Researcher: The target is a DUF2442 domain-containing protein from Actinomycetota: MIGLTPDITAVNVVRHGVLDLTFANGVRGEVDILDRMHGPAFDGARTPEGFAQVKVDPETGTVVWPGGADLAPDTLYERVRTGVWPDTGVATGRAATS

The starting antibody Fv, numbered sequentially along each chain, is: VH: QVQLVQSGAEVKKPGASVKVSCKASGYTFTSYFMHWVRQAPGQGLEWMGEIILEAGYTNYNEKFNTRVTMTRDTSTSTVYMELSSLRSEDTAVYYCVLRKNTPSGGRPVYWGQGTTVTVSS VL: DIQLTQSPSFLSASVGDRVTITCSASTSVNYIEWYQQKPGKAPKLLIYTTSKLYSGVPSRFSGSGSGTEFTLTISSLQPEDFATYYCHQISVTSQTFGQGTKLEIK

Predicted structure:
């Protein structure tokens, strides 16, 4: 269902840059997310020590690092379900063209 | 090396049910998706649905939603697909398909050998 | 309920020919996969993420496209390439195959 995503209910760090995510509907998968952690808000979270402090934020239904940096849960869900990052909704260093 | 081994061929009468098994070996992750695809003689591929082995979550193609049930036995890494109220149109080869997404986005895909189900009076 | 329509449904060609198969989606999709199937065998993945070759697939196979229009190209057809080809999409709710393109020897 596009636009409706189960909440993330569990996260484990597999190794630096790699999370094992569990969603409320039982979908589970590992993703390498370092290339998605852009901008100064993620500076601390990109270090091994900072990355390991990731937790689930039950209010937003996604993962969050100290300092409030988080990732879009629908993007993570699509990546886990399909194996491919969606091109939509995440302007990774790119301005919208229209 | 990953192998998916399916149960043997079945011959059924209309109105019966069939239960096909698919056992995974040689490759074990804590999370992966098992789905089922069928192919009638001379026809294309048709996705029937999927089950998440660890949690038992299922998602069925609407066409089969009232007749298909997928279950799993985590202790044996085996998935089952049961199709009820069989009709002659259900005569097909039934494949289990394991999909695993790697952290970097690689796409391991493994197909079972197929199980022929024949529905005839 | 995304529909995939392949063109052509049937193609007769000779060894050495360049072959192009198209896949049209009823709505925009992020990517397509391509499968090859020989009679009596399970399908084999050729192309994932629209354009990436799966492990062990010869470089004469290539994929391209975006949005609703995608192509599989075989640059110089070999005897082992005579098979049926399927495009395939995966969404968070469903998976769909095209109806198939049967490629036969002329």
């Amino acid at each position: 269902m596009i636009g409706l995503t189960p909440d993330i209910t569990a996260v484990n760090v597999v190794r630096h840059g790699v999370l094992d995510l569990t969603f409320a509907n039982g979908v589970r998968g590992e993703v390498d997310i370092l290339d998605r952690m852009h901008g100064p808000a993620f500076d601390g979270a990109r270090t091994p020590e900072g990355f390991a402090q990731v937790k689930v934020d039950p209010e937003t239904g996604t993962v969050v690092w100290p300092g409030g940096a988080d990732l879009a849960p629908d993007t993570l869900y699509e990546r886990v379900r399909t194996g491919v990052w969606p091109d939509t909704g995440v302007a990774t260093g790119r301005a919208a063209t229209s | 090396q990953v192998q998916l081994v399916q149960s043997g061929a079945e011959v059924k009468k209309p109105g019966a049910s069939v239960k096909v098994s698919c056992k995974a070996s040689g490759y074990t992750f804590t999370s992966y998706f098992m789905h089922w695809v069928r192919q009638a003689p001379g026809q294309g591929l048709e996705w029937m649905g999927e089950i998440i082995l660890e949690a038992g979550y299922t998602n069925y193609n609407e066409k089969f939603n009232t007749r298909v049930t997928m279950t799993r036995d985590t202790s044996t890494s085996t998935v089952y697909m049961e199709l009820s109220s069989l009709r002659s149109e259900d005569t097909a080869v039934y494949y289990c398909v394991l999909r695993k997404n790697t952290p970097s986005g690689g796409r391991p895909v493994y197909w079972g050998q197929g199980t022929t189900v024949t529905v005839s009076s | 309920d995304i529909q995939l329509t392949q063109s052509p449904s049937f193609l007769s060609a000779s060894v050495g020919d360049r072959v192009t198969i198209t896949c049209s989606a009823s709505t925009s999709v992020n990517y397509i996969e391509w499968y090859q199937q020989k009679p009596g065998k399970a399908p084999k993945l050729l192309i994932y993420t629209t354009s990436k070759l799966y492990s062990g697939v010869p470089s004469r196979f290539s994929g391209s496209g975006s949005g609703t229009e995608f192509t599989l190209t075989i640059s110089s057809l070999q005897p082992e390439d005579f098979a049926t080809y399927y495009c395939h999409q995966i969404s968070v709710t469903s998976q769909t195959f095209g109806q198939g393109t049967k490629l036969e020897i002329k």

Modeller: All structures and binding outcomes here are computer predictions, not measurements.

Researcher: What does heavy S31→R's milder cousin, S31→N, do as heavy S31→N + light V92→N?

Modeller: The pair comes out behind in the prediction. It puts polar amides in CDR-H1 and CDR-L3, but neither this variant nor the starting design docks reliably, so contacts cannot explain the drop.

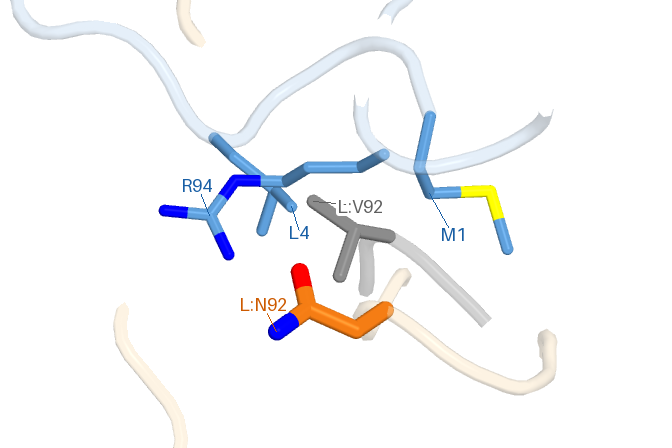
Light V92→N near target M1, L4 and R94, with the old binder overlaid on the new pose; the old side chain is gray, the new orange and the target blue. In every panel, a dashed line is a polar contact in that particular model; only those that persist from model to model count as bonds in the text.

Researcher: And heavy S31→R + light S91→T?

Modeller: Predicted affinity is lower. CDR-H1 gains a long, positive side chain and CDR-L3 a methyl group, with no dependable placement to show what either meets.

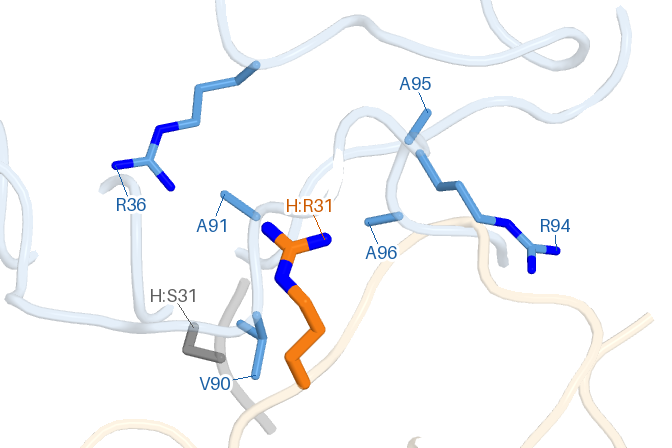
Heavy S31→R near target R36, V90, A91 and R94 to A96, with the old binder overlaid.

Researcher: What about heavy Y57→L + light V92→L?

Modeller: Computed binding goes down. CDR-H2 gives up an aromatic ring and its hydroxyl, while the CDR-L3 side chain lengthens. The docking remains uncertain.

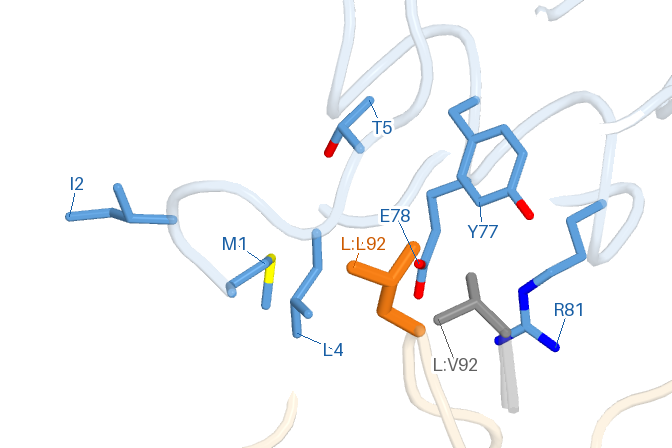
Light V92→L near target M1, I2, L4, T5, Y77, E78 and R81.

Researcher: How does heavy E54→W + light T93→W fare?

Modeller: It underperforms in silico. Tryptophans can bury a lot of surface, but these two, in CDR-H2 and CDR-L3, do not settle the antibody on a site.

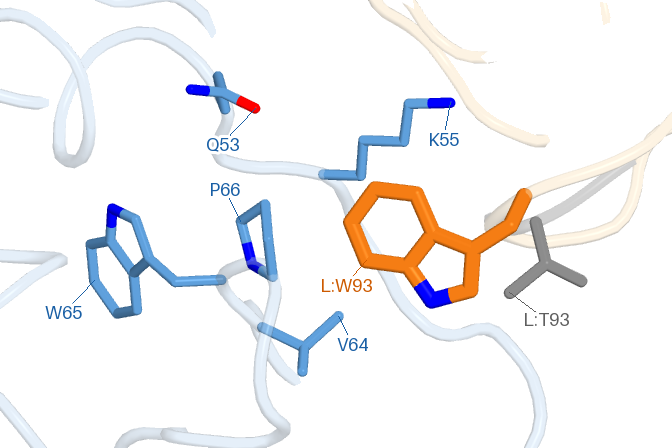
Light T93→W near target Q53, K55 and V64 to P66, with the old binder overlaid.

Researcher: Take heavy K100→Y + light V92→I.

Modeller: That is predicted to be tolerated, with about level binding. CDR-H3 trades a charge for a ring, and CDR-L3 keeps a branched hydrophobic residue. The placement stays unresolved, and neither swap is kept.

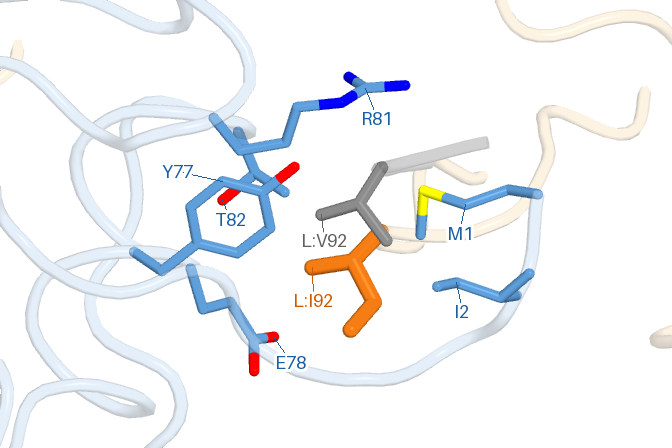
Light V92→I near target M1, I2, Y77, E78, R81 and T82.

Researcher: What happens with heavy T30→P + light Y31→F?

Modeller: The prediction puts it behind. Proline restricts the CDR-H1 backbone and phenylalanine removes a CDR-L1 hydroxyl, but there are no trustworthy contacts to say which matters.

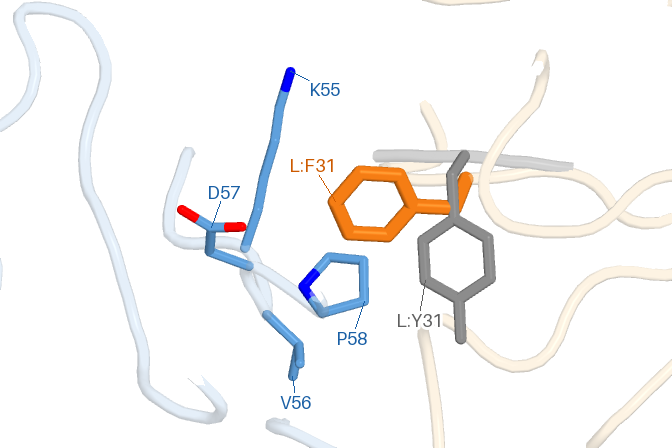
Light Y31→F near target K55 to P58, with the old binder overlaid.

Researcher: And heavy S104→T + light V92→Y?

Modeller: Predicted affinity falls. Both add bulk, in CDR-H3 and CDR-L3, without producing a convincing complex.

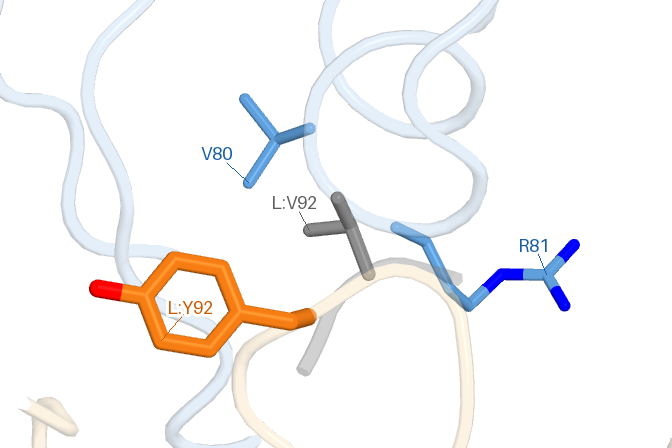
Light V92→Y near target V80 and R81, with the old binder overlaid.

Researcher: How about heavy T30→W + heavy R107→Y?

Modeller: These swaps are predicted to be damaging together. CDR-H1 and CDR-H3 each gain an aromatic residue, and the latter loses a positive charge. The binding site is still undefined.

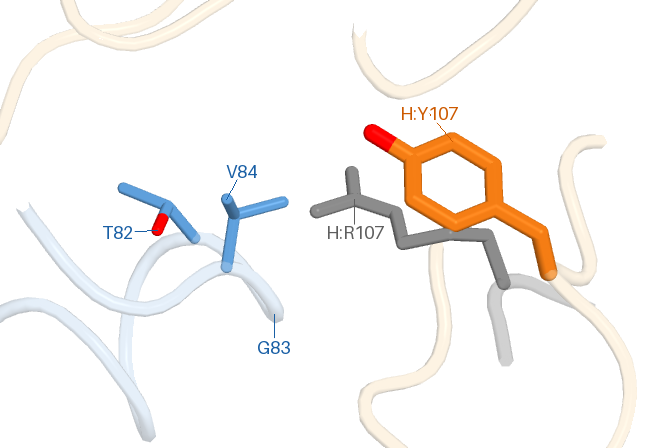
Heavy R107→Y near target T82, G83 and V84.

Researcher: What does heavy G105→N + light Y31→V give?

Modeller: Lower computed binding. CDR-H3 loses a flexible glycine and CDR-L1 a broad ring, though the docking is too unsure to reveal a cause. The starting design is still the best design so far.

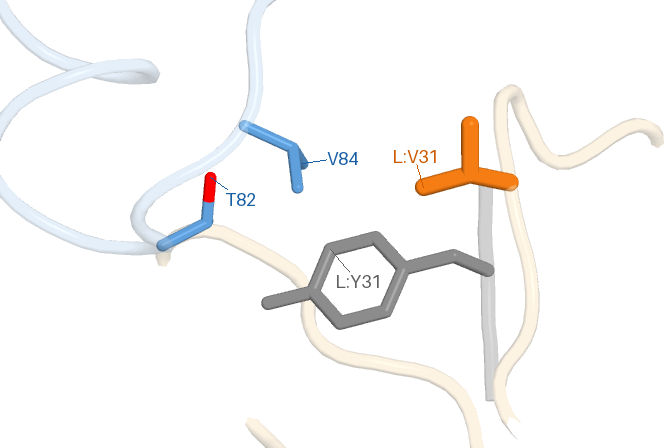
Light Y31→V near target T82 and V84.

Researcher: And heavy G56→D + heavy K100→Y?

Modeller: This round comes out ahead in the prediction, and both swaps carry forward. The antibody now adopts a credible position. Yet heavy D56, in CDR-H2, has no consistent contact with the target, and heavy Y100 only grazes target E30, so direct contacts hardly explain the gain. Loop shape may matter, or the more negative charge may suit an arginine-bearing site. Heavy Y100 made no evident difference alongside light I92, but neither swap is seen alone.

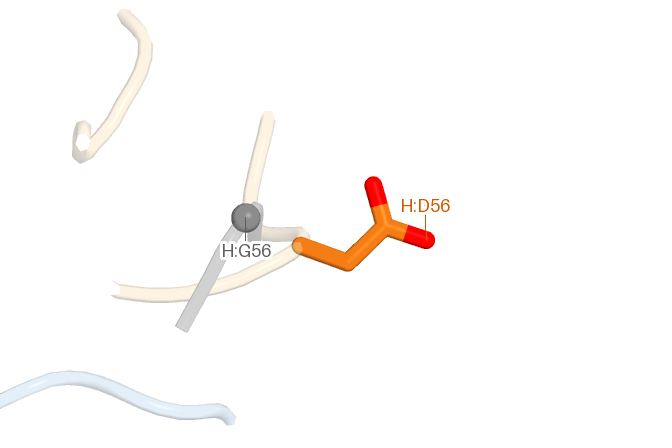
Heavy G56→D, with no target residue close enough to be shown.

Researcher: On that design, what does light T49→I + light S91→N do?

Modeller: It underperforms the best design so far in silico. Light T49, in CDR-L2, rested against target V84, and light S91 brushed target R81 and T82. With the larger replacements the docking turns uncertain again, possibly because there is little spare room at one of these spots.

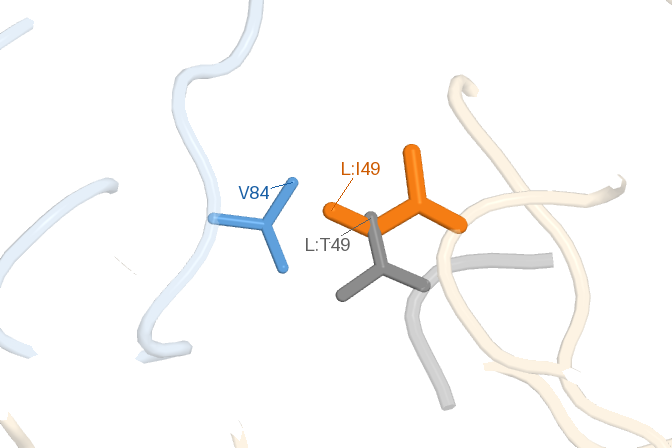
Light T49→I beside target V84.

Researcher: What about heavy F33→D + heavy Y57→L?

Modeller: Computed binding goes down sharply. Heavy F33, in CDR-H1, lay against target V27 and R81, while heavy Y57 covered target N25 and V27 and hydrogen-bonded to R81. After the swaps no reliable arrangement remains. Aromatic rings suit both valine and the flat end of arginine, and an aspartate's possible attraction to R81 apparently cannot make up for losing them. Both rounds with heavy L57 fall behind, though always with a second swap.

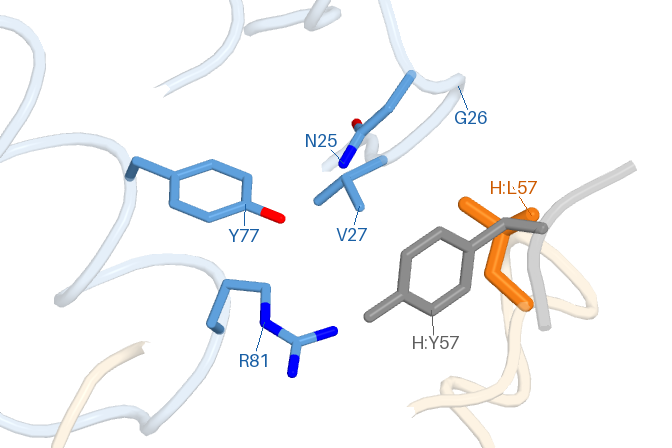
Heavy Y57→L near target N25, G26, V27, Y77 and R81.

Researcher: And heavy N101→Q + light T93→Q?

Modeller: Predicted affinity is lower. Heavy Q101, in CDR-H3, keeps the asparagine's hydrogen bond to the target V80 backbone and its contact with G83. Light 93 has no lasting contact either way. The contacts leave the drop unexplained, although a longer, more flexible side chain may pay more to hold the same bond.

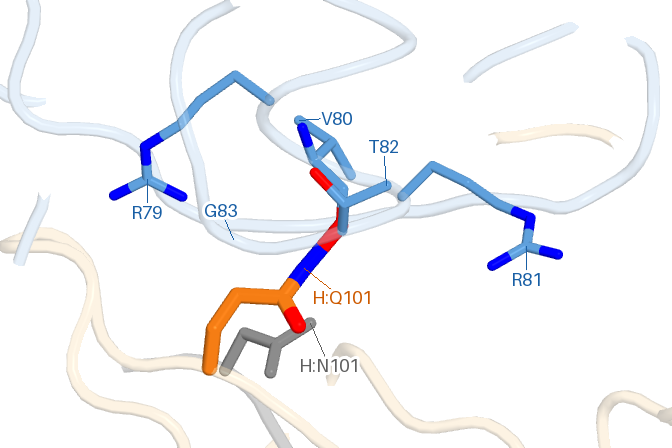
Heavy N101→Q beside target R79 to G83.

Researcher: How does heavy P103→L + heavy S104→N do?

Modeller: It is predicted to be damaging. Heavy P103 nestled against target V18, E30 and V31, with its backbone hydrogen-bonded to R79 and to the D32 backbone. Heavy S104 just skimmed target R79. The variant loses its defined placement, perhaps because proline's rigid ring held CDR-H3 in shape, though the neighbouring swap could contribute.

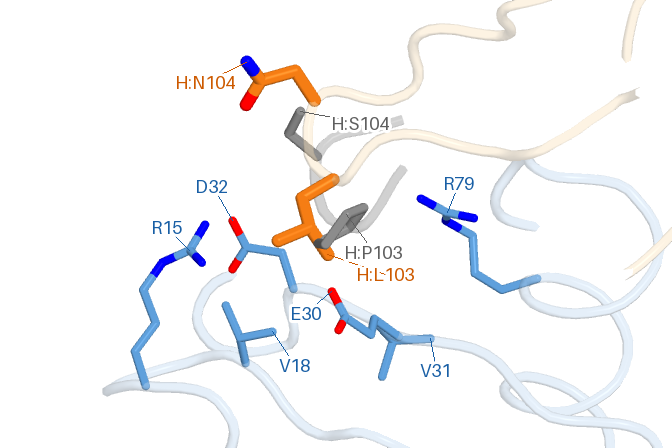
Heavy P103→L + heavy S104→N near target R15, V18, E30, V31, D32 and R79.

Researcher: And heavy A55→S + heavy T102→G?

Modeller: It outperforms the best design so far by a wide margin in silico, and both swaps stay. In CDR-H2, heavy A55 simply touched target G26, whereas the serine hydrogen-bonds to its backbone. Heavy G102 keeps the threonine's backbone hydrogen bond to target R79, which needs no side chain.

The interface also shifts. Heavy T30 now meets target E30, heavy S31 hydrogen-bonds to the E30 backbone, and heavy F33 reaches target V80. Heavy P103 gives up its contact with target V18 and its bonds to D32 and R79. Glycine may let CDR-H3 relax and bring CDR-H1 closer, but the two swaps' contributions cannot be separated.

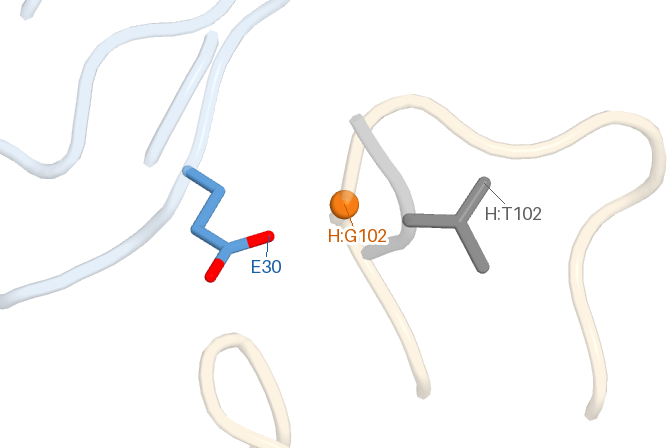
Heavy T102→G near target E30.

Researcher: Which design is best overall?

Modeller: The one carrying heavy A55→S + G56→D + K100→Y + T102→G. It is far ahead of the start in predicted binding, with moderate confidence in the interface: VH: QVQLVQSGAEVKKPGASVKVSCKASGYTFTSYFMHWVRQAPGQGLEWMGEIILESDYTNYNEKFNTRVTMTRDTSTSTVYMELSSLRSEDTAVYYCVLRYNGPSGGRPVYWGQGTTVTVSS VL: DIQLTQSPSFLSASVGDRVTITCSASTSVNYIEWYQQKPGKAPKLLIYTTSKLYSGVPSRFSGSGSGTEFTLTISSLQPEDFATYYCHQISVTSQTFGQGTKLEIK

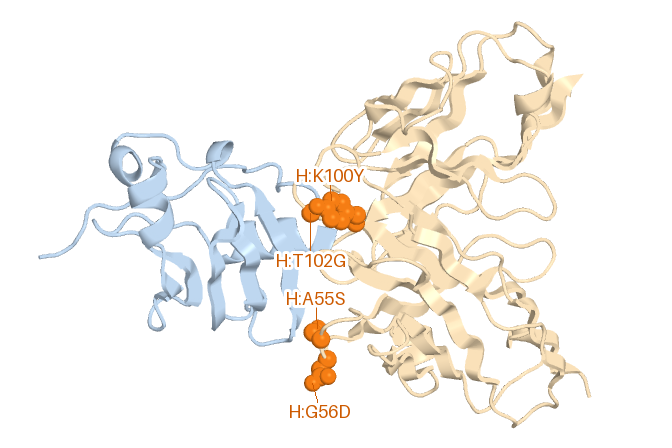
The final complex, with the target pale blue, the binder pale orange and the changed side chains as orange spheres.

Researcher: So what does this target want from a binder?

Modeller: The predictions favor a binder spanning the target's N25 to D32 stretch, its E78 to T82 helix and the following loop. Target R81 is central, met by aromatic heavy F33 and Y57 and by a salt bridge from acidic heavy E50. Hydrophobic heavy I52 covers target V27.

Exposed target backbone suits short polar side chains: heavy S31 at E30, heavy S55 at G26, heavy N101 at V80 and R81, and light N30 at W85. Heavy R107 reaches the backbone at G83. Along the helix and loop, light V92, I90 and Y31 offer hydrophobic surface to target E78, T82 and V84, respectively.

In CDR-H3, the predictions favor a compact heavy N101, G102 and P103, with heavy D56 and Y100 retained despite their unclear roles. They argue against stripping the rings from heavy 33 and 57, or enlarging heavy 101, 103 and 104 or light 49 and 91, although each of those warnings rests on paired swaps.